An arginine stands on one helix of the target, an HTH arsR-type domain-containing protein from Bacillota, offering a charged tip for acids to pair with and a long stem for greasy side chains to lean on. Our starting design, an 83-residue minibinder, uses both.

Target sequence: MDNREKQKYILRAEVFKALSSPVRLAIVDYLEERERCVCEIVEYLGEKQSSVSRHLATLRNAGIVETKKEGLNIYYRLKTPCVSSFLGCIDAVIKEQHEEKDELIRSL

Starting binder: HHHQQDLSEEELDELEGENMEIYADVLDEEAERLRAKGLSEAEINAMDKKYPKAQGEAIAKLAKNPDEMYEINKEVVREASAQ

Backbone model:
């Protein structure tokens, strides 16, 4: 694998690293409908603002979200809305693996 | 004294990204300061509502003083806590 080809996989891996967090995946889903201010994201997640800010920084650095300022207010929105379609594929994988487990859980 | 500085759109975008991480660090430091002063976790968590505008204020000040990111964030966060 040449150096240019390695860079392609490094860039791809950085995007996946940014999505490999339950909190960051929840942020992406929450932003799917519309842009949100930090206040809304903090309230939705029930996390500390410092934690939310770090998660948003990770998503922004990976190119998944972008900011929009209105005065002193900072809003976040999805920069690449196709992430939702990708997550749909992941859900299909999870569903197939856990069909037996779903039956057990419902019997408790 | 500071001269007027005009930052490009790209430079401002980079500062905003860097500021998110410093802002988060300063929020954690402020929470520790408030704990040392005797505030409960519930009281500290209630302070979170005071900080979102401080982040925007920090970014506005950074456009004029980009080399003072940590101190600007520390100032705006402490001022918000006191309100």
């Amino acid at each position: 694998m040449d150096n240019r080809e390695k860079q392609k996989y490094i860039l791809r891996a950085e995007v996946f690293k940014a999505l490999s967090s339950p909190v960051r995946l929840a942020i992406v889903d929450y932003l799917e409908e519309r842009e949100r201010c930090v206040c809304e994201i903090v309230e939705y997640l029930g996390e500390k603002q410092s934690s939310v800010s770090r998660h948003l920084a990770t998503l922004r650095n990976a190119g998944i979200v972008e900011t929009k300022k209105e005065g002193l207010n900072i809003y976040y929105r999805l920069k690449t809305p196709c992430v939702s379609s990708f997550l749909g594929c992941i859900d299909a994988v999870i569903k197939e693996q856990h069909e037996e487990k779903d039956e057990l859980i419902r019997s408790l | 004294h500071h001269h007027q500085q005009d930052l490009s759109e790209e430079e401002l975008d980079e500062l905003e990204g860097e500021n998110m991480e410093i802002y988060a660090d300063v929020l954690d430091e402020e929470a520790e300061r408030l704990r040392a002063k005797g505030l409960s976790e519930a009281e500290i968590n209630a302070m979170d509502k005071k900080y979102p505008k401080a982040q925007g204020e920090a970014i506005a000040k950074l456009a004029k003083n980009p080399d003072e990111m940590y101190e600007i964030n520390k100032e705006v966060v402490r001022e918000a806590s006191a309100q």

All structures and binding effects here come from computation, and it would take experiments to confirm them.

That arginine is target Arg60, and the binder's first helix meets it with Asp13, Glu16 and Met20. Further along, binder Tyr23, Ala24, Asp25, Leu27 and Asp28 face target Gln49, Ser50 and Arg54. The second helix reaches target Cys39, Gln49, Lys69, Leu72 and Ile74. Each design mutates the best binder so far, called the template, and is compared with it.

Does the E21W plus D28N design bind the target more tightly than the template does?

Result: No, it is predicted to bind far less tightly. In the first helix, binder Glu21 only grazes target Ala57 and Asn61, while binder Asp28 hydrogen-bonds to target Ser50 and forms a salt bridge with Arg54. The mutant cannot be placed reliably. Losing that charge pair may matter, but so may the bulky tryptophan.

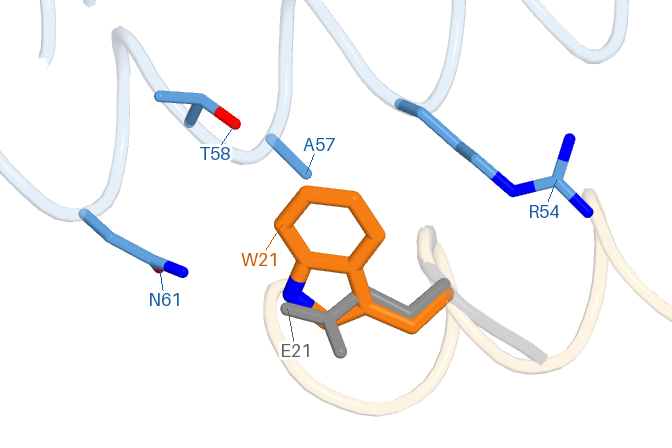
E21W laid onto the template's pose, with the old side chain gray, the new one orange and target Arg54, Ala57, Thr58 and Asn61 blue. These views use one predicted model apiece and draw its polar contacts as dashes; the discussion ignores those that don't recur across predictions.

Is P52Q a gain-of-affinity mutation?

Result: No, predicted affinity is essentially unchanged. At this second-helix position, glutamine rests against target Cys39 as proline does. Elsewhere, hydrogen bonds to target Ser53 and Gln49 disappear and one to Tyr76 forms, perhaps an even trade. The template keeps its proline.

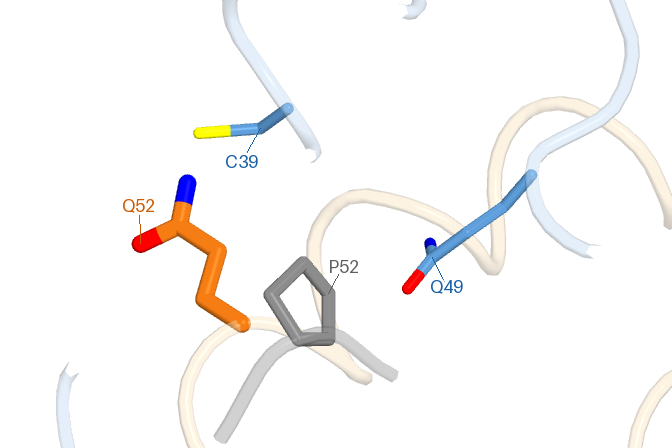
P52Q beside target Cys39 and Gln49.

Is L27Y together with Y51S likely to harm binding?

Result: Yes, the predicted harm is large. Binder Leu27 lies against target Gln49 and Ser50, and binder Tyr51, on the second helix, brushes the same glutamine. No dependable bound structure emerges for the mutant. One position gains a ring while the other loses one, and either could be responsible.

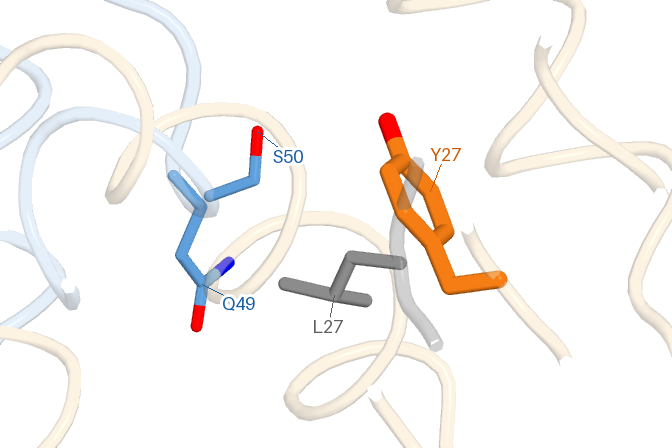
L27Y laid onto the template's pose, near target Gln49 and Ser50.

In what direction, if any, would E16D with L27M move binding?

Result: Sharply downward, in the prediction. Binder Glu16 pairs with target Arg60 and Lys69 and hydrogen-bonds to Thr67, whereas the shorter aspartate keeps only the lysine. Binder Met27 retains leucine's neighbours, target Gln49 and Ser50. Aspartate may fit its surroundings poorly, though methionine could share the blame.

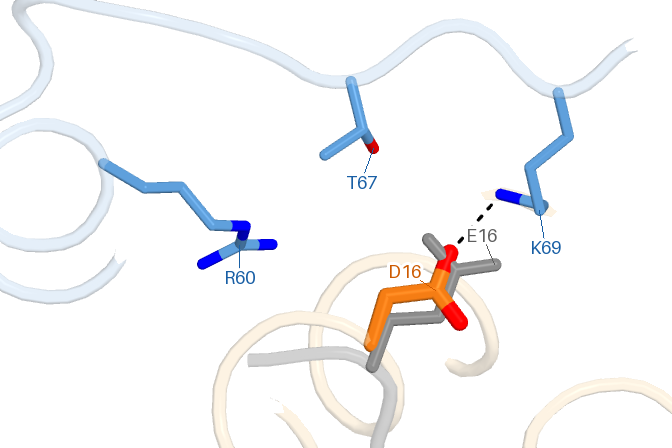
E16D among target Arg60, Thr67 and Lys69.

Is L27A favourable or unfavourable for binding?

Result: Strongly unfavourable, as modelled. Alanine removes most of the side chain that covers target Gln49 and Ser50, and the binder's placement becomes uncertain. Since this mutation comes alone, it suggests that leucine's bulk matters even against polar neighbours.

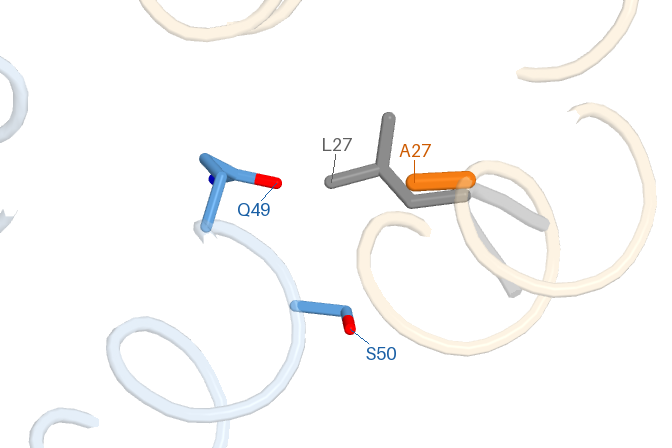
L27A next to target Gln49 and Ser50.

Does the M20D design bind more tightly than the template?

Result: No, its predicted binding is far weaker. Binder Met20 nestles among target Leu56, Ala57, Arg60 and Tyr76, with its backbone hydrogen-bonded to Ser53. With aspartate, the model finds no convincing complex. A short, charged group probably gives up water at great cost here while leaving the greasy patch unfilled.

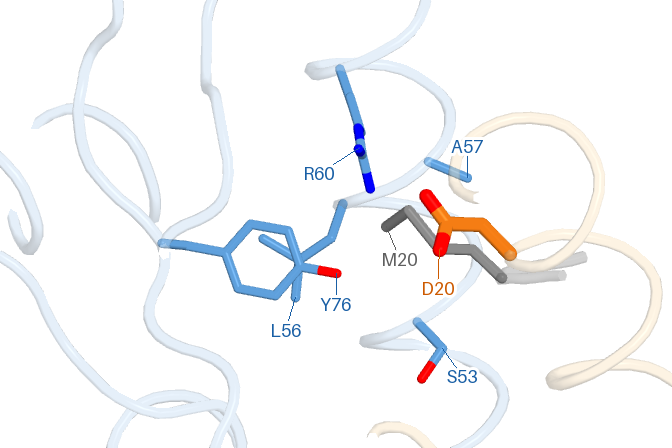
M20D with target Ser53, Leu56, Ala57, Arg60 and Tyr76.

Do E14Q and A60D together bring a gain in affinity?

Result: Yes, predicted affinity improves. Binder position 14 makes no lasting contact before or after. On the second helix, Ala60 has none either, but Asp60 forms a salt bridge with target Lys69, which lets go of binder Glu16. The new pairing is a plausible cause, although neither mutation is tested alone. Both enter the template.

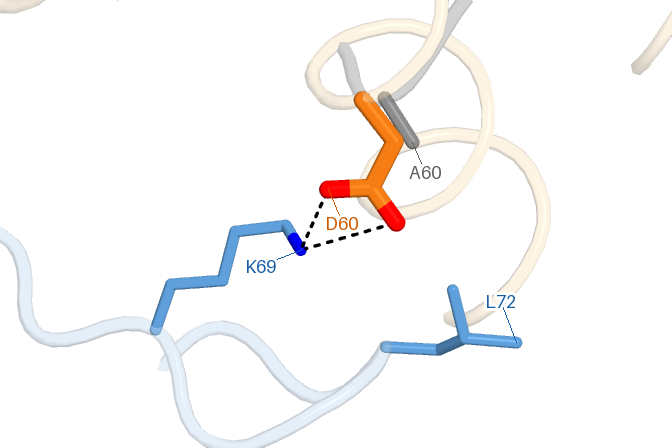
A60D near target Lys69 and Leu72.

Is E18M likely to be harmful to binding?

Result: No, it is predicted to be neutral. Neither glutamate nor methionine at this first-helix position stays in touch with the target, which probably explains why swapping charge for grease matters so little. The mutation is not kept.

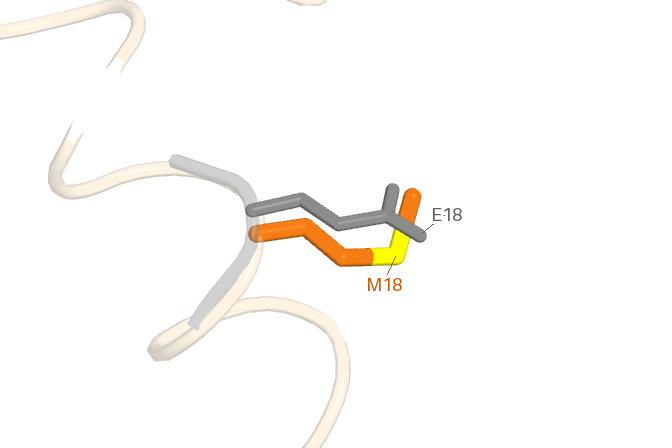
E18M, with no target residue close enough to draw.

Which way, if at all, would D48Q move binding?

Result: Upward, according to the model. Like the aspartate before it, binder Gln48 on the second helix makes backbone-mediated hydrogen bonds with target Gln49. Binder Pro52 meanwhile loses touch with target Cys39. These contacts do not explain the gain. D48Q joins the template.

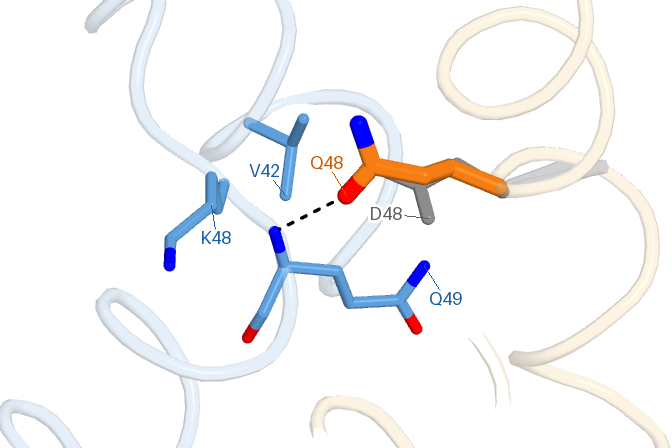
D48Q alongside target Val42, Lys48 and Gln49.

Is the combination of M20D and A24Y favourable or unfavourable?

Result: Very unfavourable for predicted binding. The design gives up methionine's contacts around target Leu56 and puts a large ring where binder Ala24 sits against target Ser50 and Arg54. It has no trustworthy docked arrangement. M20D is already very damaging alone, so we learn little about the tyrosine.

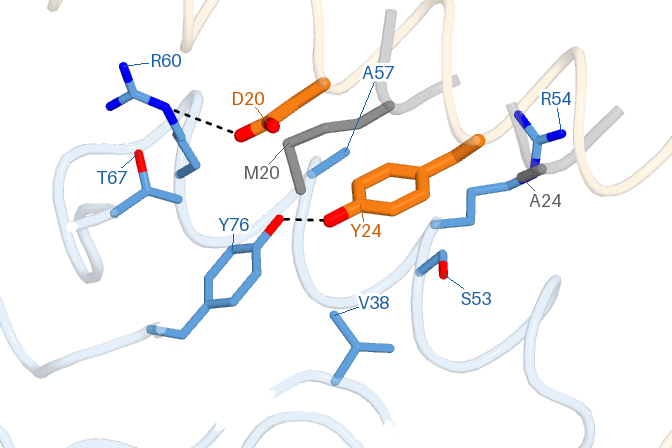
M20D and A24Y, with target residues including Ser53, Arg54, Ala57, Arg60 and Tyr76.

Does L27M alone make the binder hold on more tightly?

Result: No, less tightly, by the prediction. Methionine still touches target Gln49 and Ser50, but binder Gln48 loses its hydrogen bond to the backbone of target Gln49. Leucine's branched shape may seat the binder better than a flexible, unbranched chain of similar size.

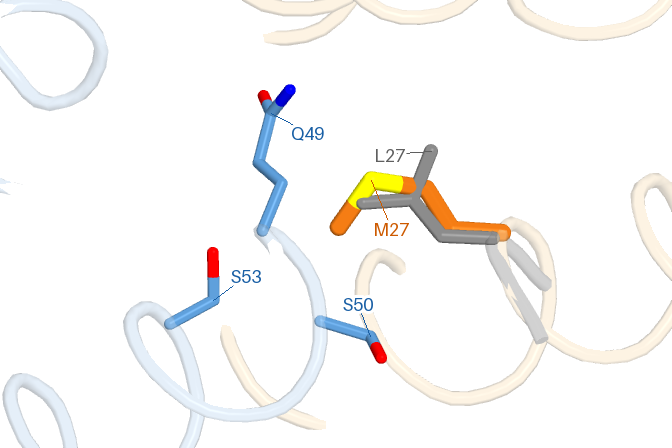
L27M facing target Gln49, Ser50 and Ser53.

Is A24F a gain-of-affinity mutation?

Result: No, it greatly reduces computed affinity. Binder Ala24 tucks against target Ser50 and Arg54, close enough for its backbone to hydrogen-bond to the arginine. With phenylalanine, the binder no longer settles into a credible position. The helices likely approach too closely here to admit a ring.

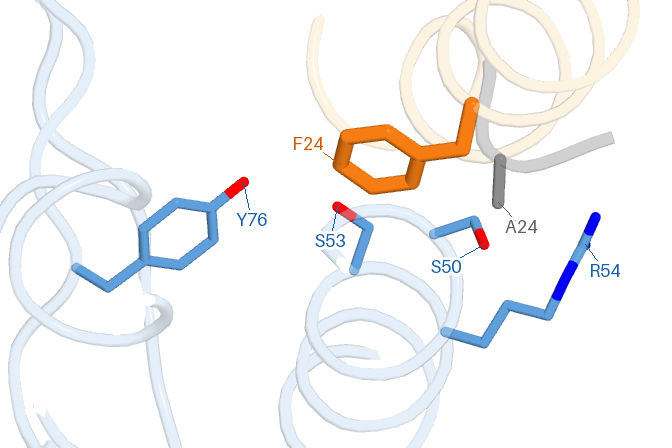
A24F amid target Ser50, Ser53, Arg54 and Tyr76.

Is Y51N likely to hurt binding?

Result: Yes, it is predicted to hurt badly. Binder Tyr51 only skims target Gln49, and asparagine has no steady partner. Nearby, however, binder Gln48 loses its hydrogen bonds with target Gln49, binder Pro52 leaves target Val38, and binder Lys49 picks up target Val42 and Glu43. The ring may brace this stretch of the second helix, which would also fit the earlier design containing Y51S.

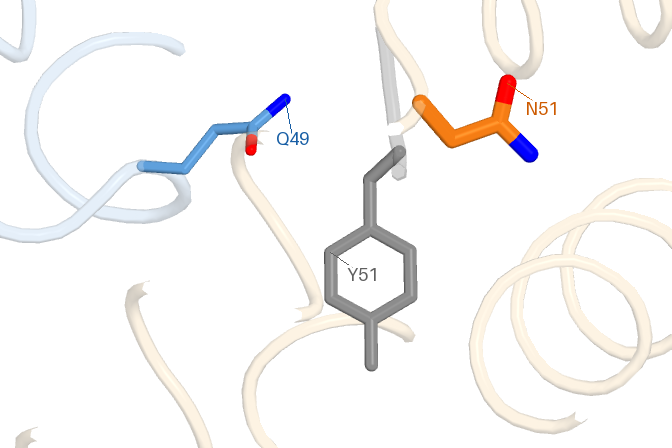
Y51N beside target Gln49.

In what direction, if any, would Y23N shift binding?

Result: Downward, as computed. Binder Tyr23 hydrogen-bonds to target Gln49 from the first helix, while asparagine makes no persistent contact. Backbone hydrogen bonds from binder Met20 to target Ser53 and from binder Gln48 to target Gln49 also vanish. Asparagine is a capable hydrogen-bonding partner, but it seems to lack the reach.

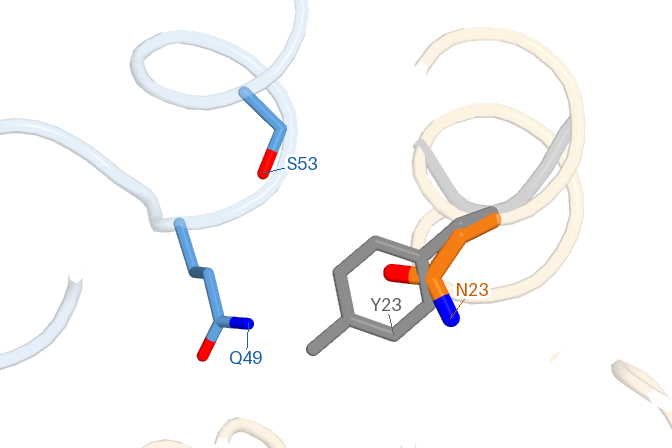
Y23N with target Gln49 and Ser53.

Would G56K be favourable or unfavourable for binding?

Result: Highly unfavourable, in the model. Binder Gly56, on the second helix, lightly touches target Lys69, Leu72 and Ile74. Lysine presses against them and hydrogen-bonds to the backbone of target Gly71. Yet target Lys69 loses binder Ile59 and Asp60, returning to binder Glu16. The added bulk and positive charge probably displace it, a reminder that new contacts can cost existing ones.

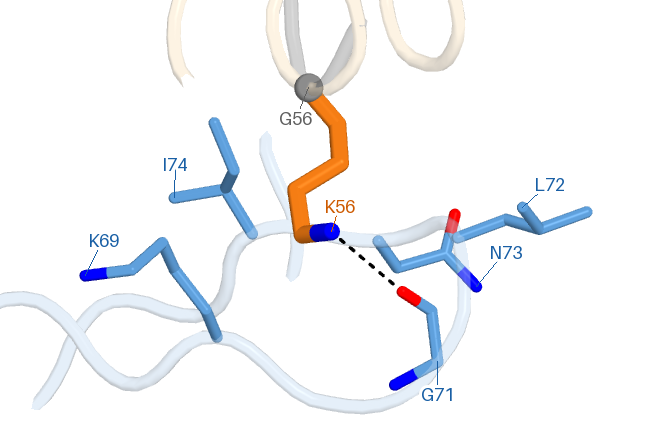
G56K against target Lys69, Gly71, Leu72, Asn73 and Ile74.

Does the E16I design bind more tightly than the template does?

Result: Yes, it is predicted to bind more tightly. Binder position 16 trades a salt bridge with target Arg60 for packing against target Thr67 and Ile74. Binder Asp13 gains hydrogen bonds to target Thr67 and binder Gln14 bonds to target Arg60, although binder Ile59 leaves target Ile74. Isoleucine seems to suit the nonpolar surface of these strands, while its neighbours take over the polar work. E16I is carried forward.

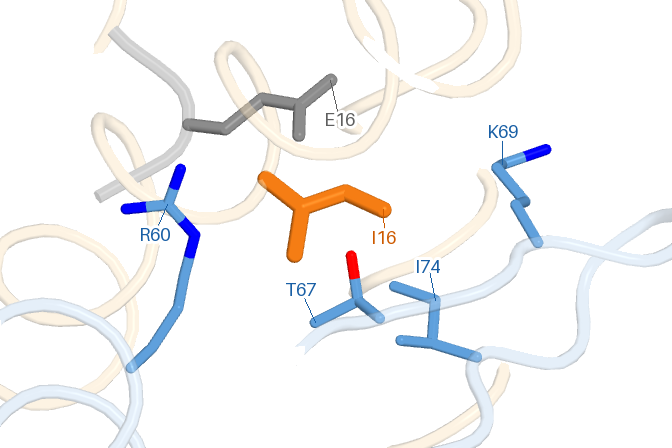
E16I among target Arg60, Thr67, Lys69 and Ile74.

Does L27T raise affinity?

Result: No, expected affinity falls steeply. Where leucine covers target Gln49 and Ser50, threonine leaves the model unsure how the proteins meet. A hydroxyl might look like a match for those polar residues, but threonine is shorter and less comfortable in a helix, and either drawback could matter.

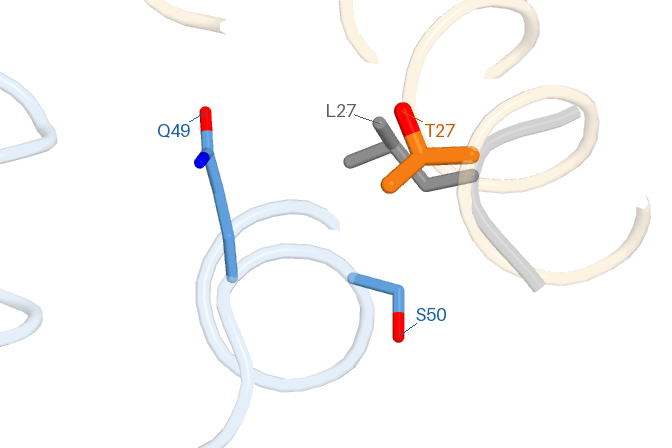
L27T laid onto the template's pose, by target Gln49 and Ser50.

Are D25E and D28Y together likely to harm binding?

Result: Yes, they are predicted to be harmful. Both binder aspartates pair with target Arg54, and in this template Asp28 also engages target Lys48 and Ser50. Binder Glu25 keeps its charge but finds no stable partner, while Tyr28 merely grazes target Ser50. The lost salt bridges probably outweigh gains elsewhere, such as a hydrogen bond from binder Glu21 to target Asn61, though each mutation's share is unknown. Neither is kept.

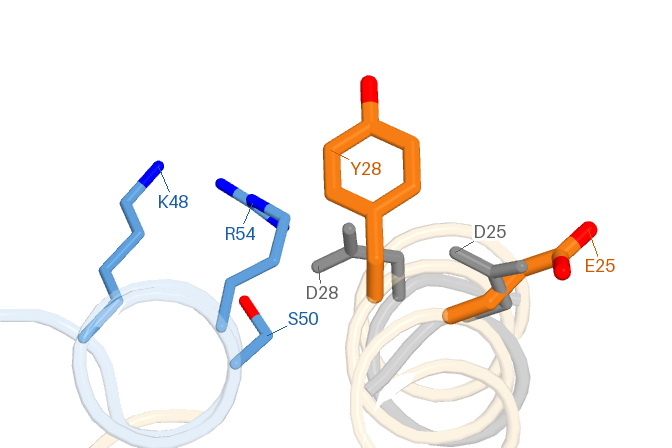
D25E and D28Y near target Lys48, Ser50 and Arg54.

The best design overall carries E14Q, E16I, D48Q and A60D. It is predicted to bind far better than the starting binder, and its interface is modelled with confidence.

Final binder: HHHQQDLSEEELDQLIGENMEIYADVLDEEAERLRAKGLSEAEINAMQKKYPKAQGEAIDKLAKNPDEMYEINKEVVREASAQ

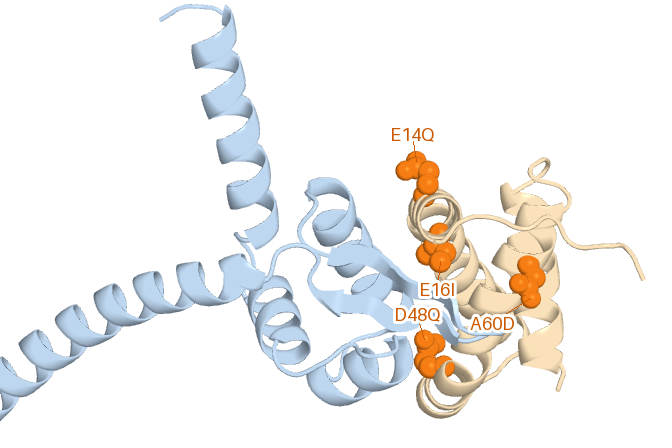
The final complex, with the target pale blue, the binder pale orange and the side chains changed by E14Q, E16I, D48Q and A60D as orange spheres.

So what does this target want? Along the binder's first helix, the predictions favour nonpolar side chains of the right size: isoleucine at 16 against target Thr67 and Ile74, methionine at 20 among target Leu56, Ala57 and Tyr76, a small alanine at 24, and leucine at 27 over target Gln49 and Ser50. Polar contacts frame that stripe. Binder Asp13 and Gln14 hold target Arg60, binder Tyr23 reaches target Gln49, and aspartates at 25 and 28 meet target Arg54.

On the second helix, the predictions favour glutamine over aspartate at 48, tyrosine at 51 and glycine at 56. An aspartate at 60, tested only alongside E14Q, supplies a partner for target Lys69. They argue against an acid at binder position 20, a ring at 24, lysine at 56, shortening the tyrosines at 23 or 51, and replacing the aspartates at 25 and 28 together. Binder Leu27 looks especially particular, since even methionine lowers predicted affinity there.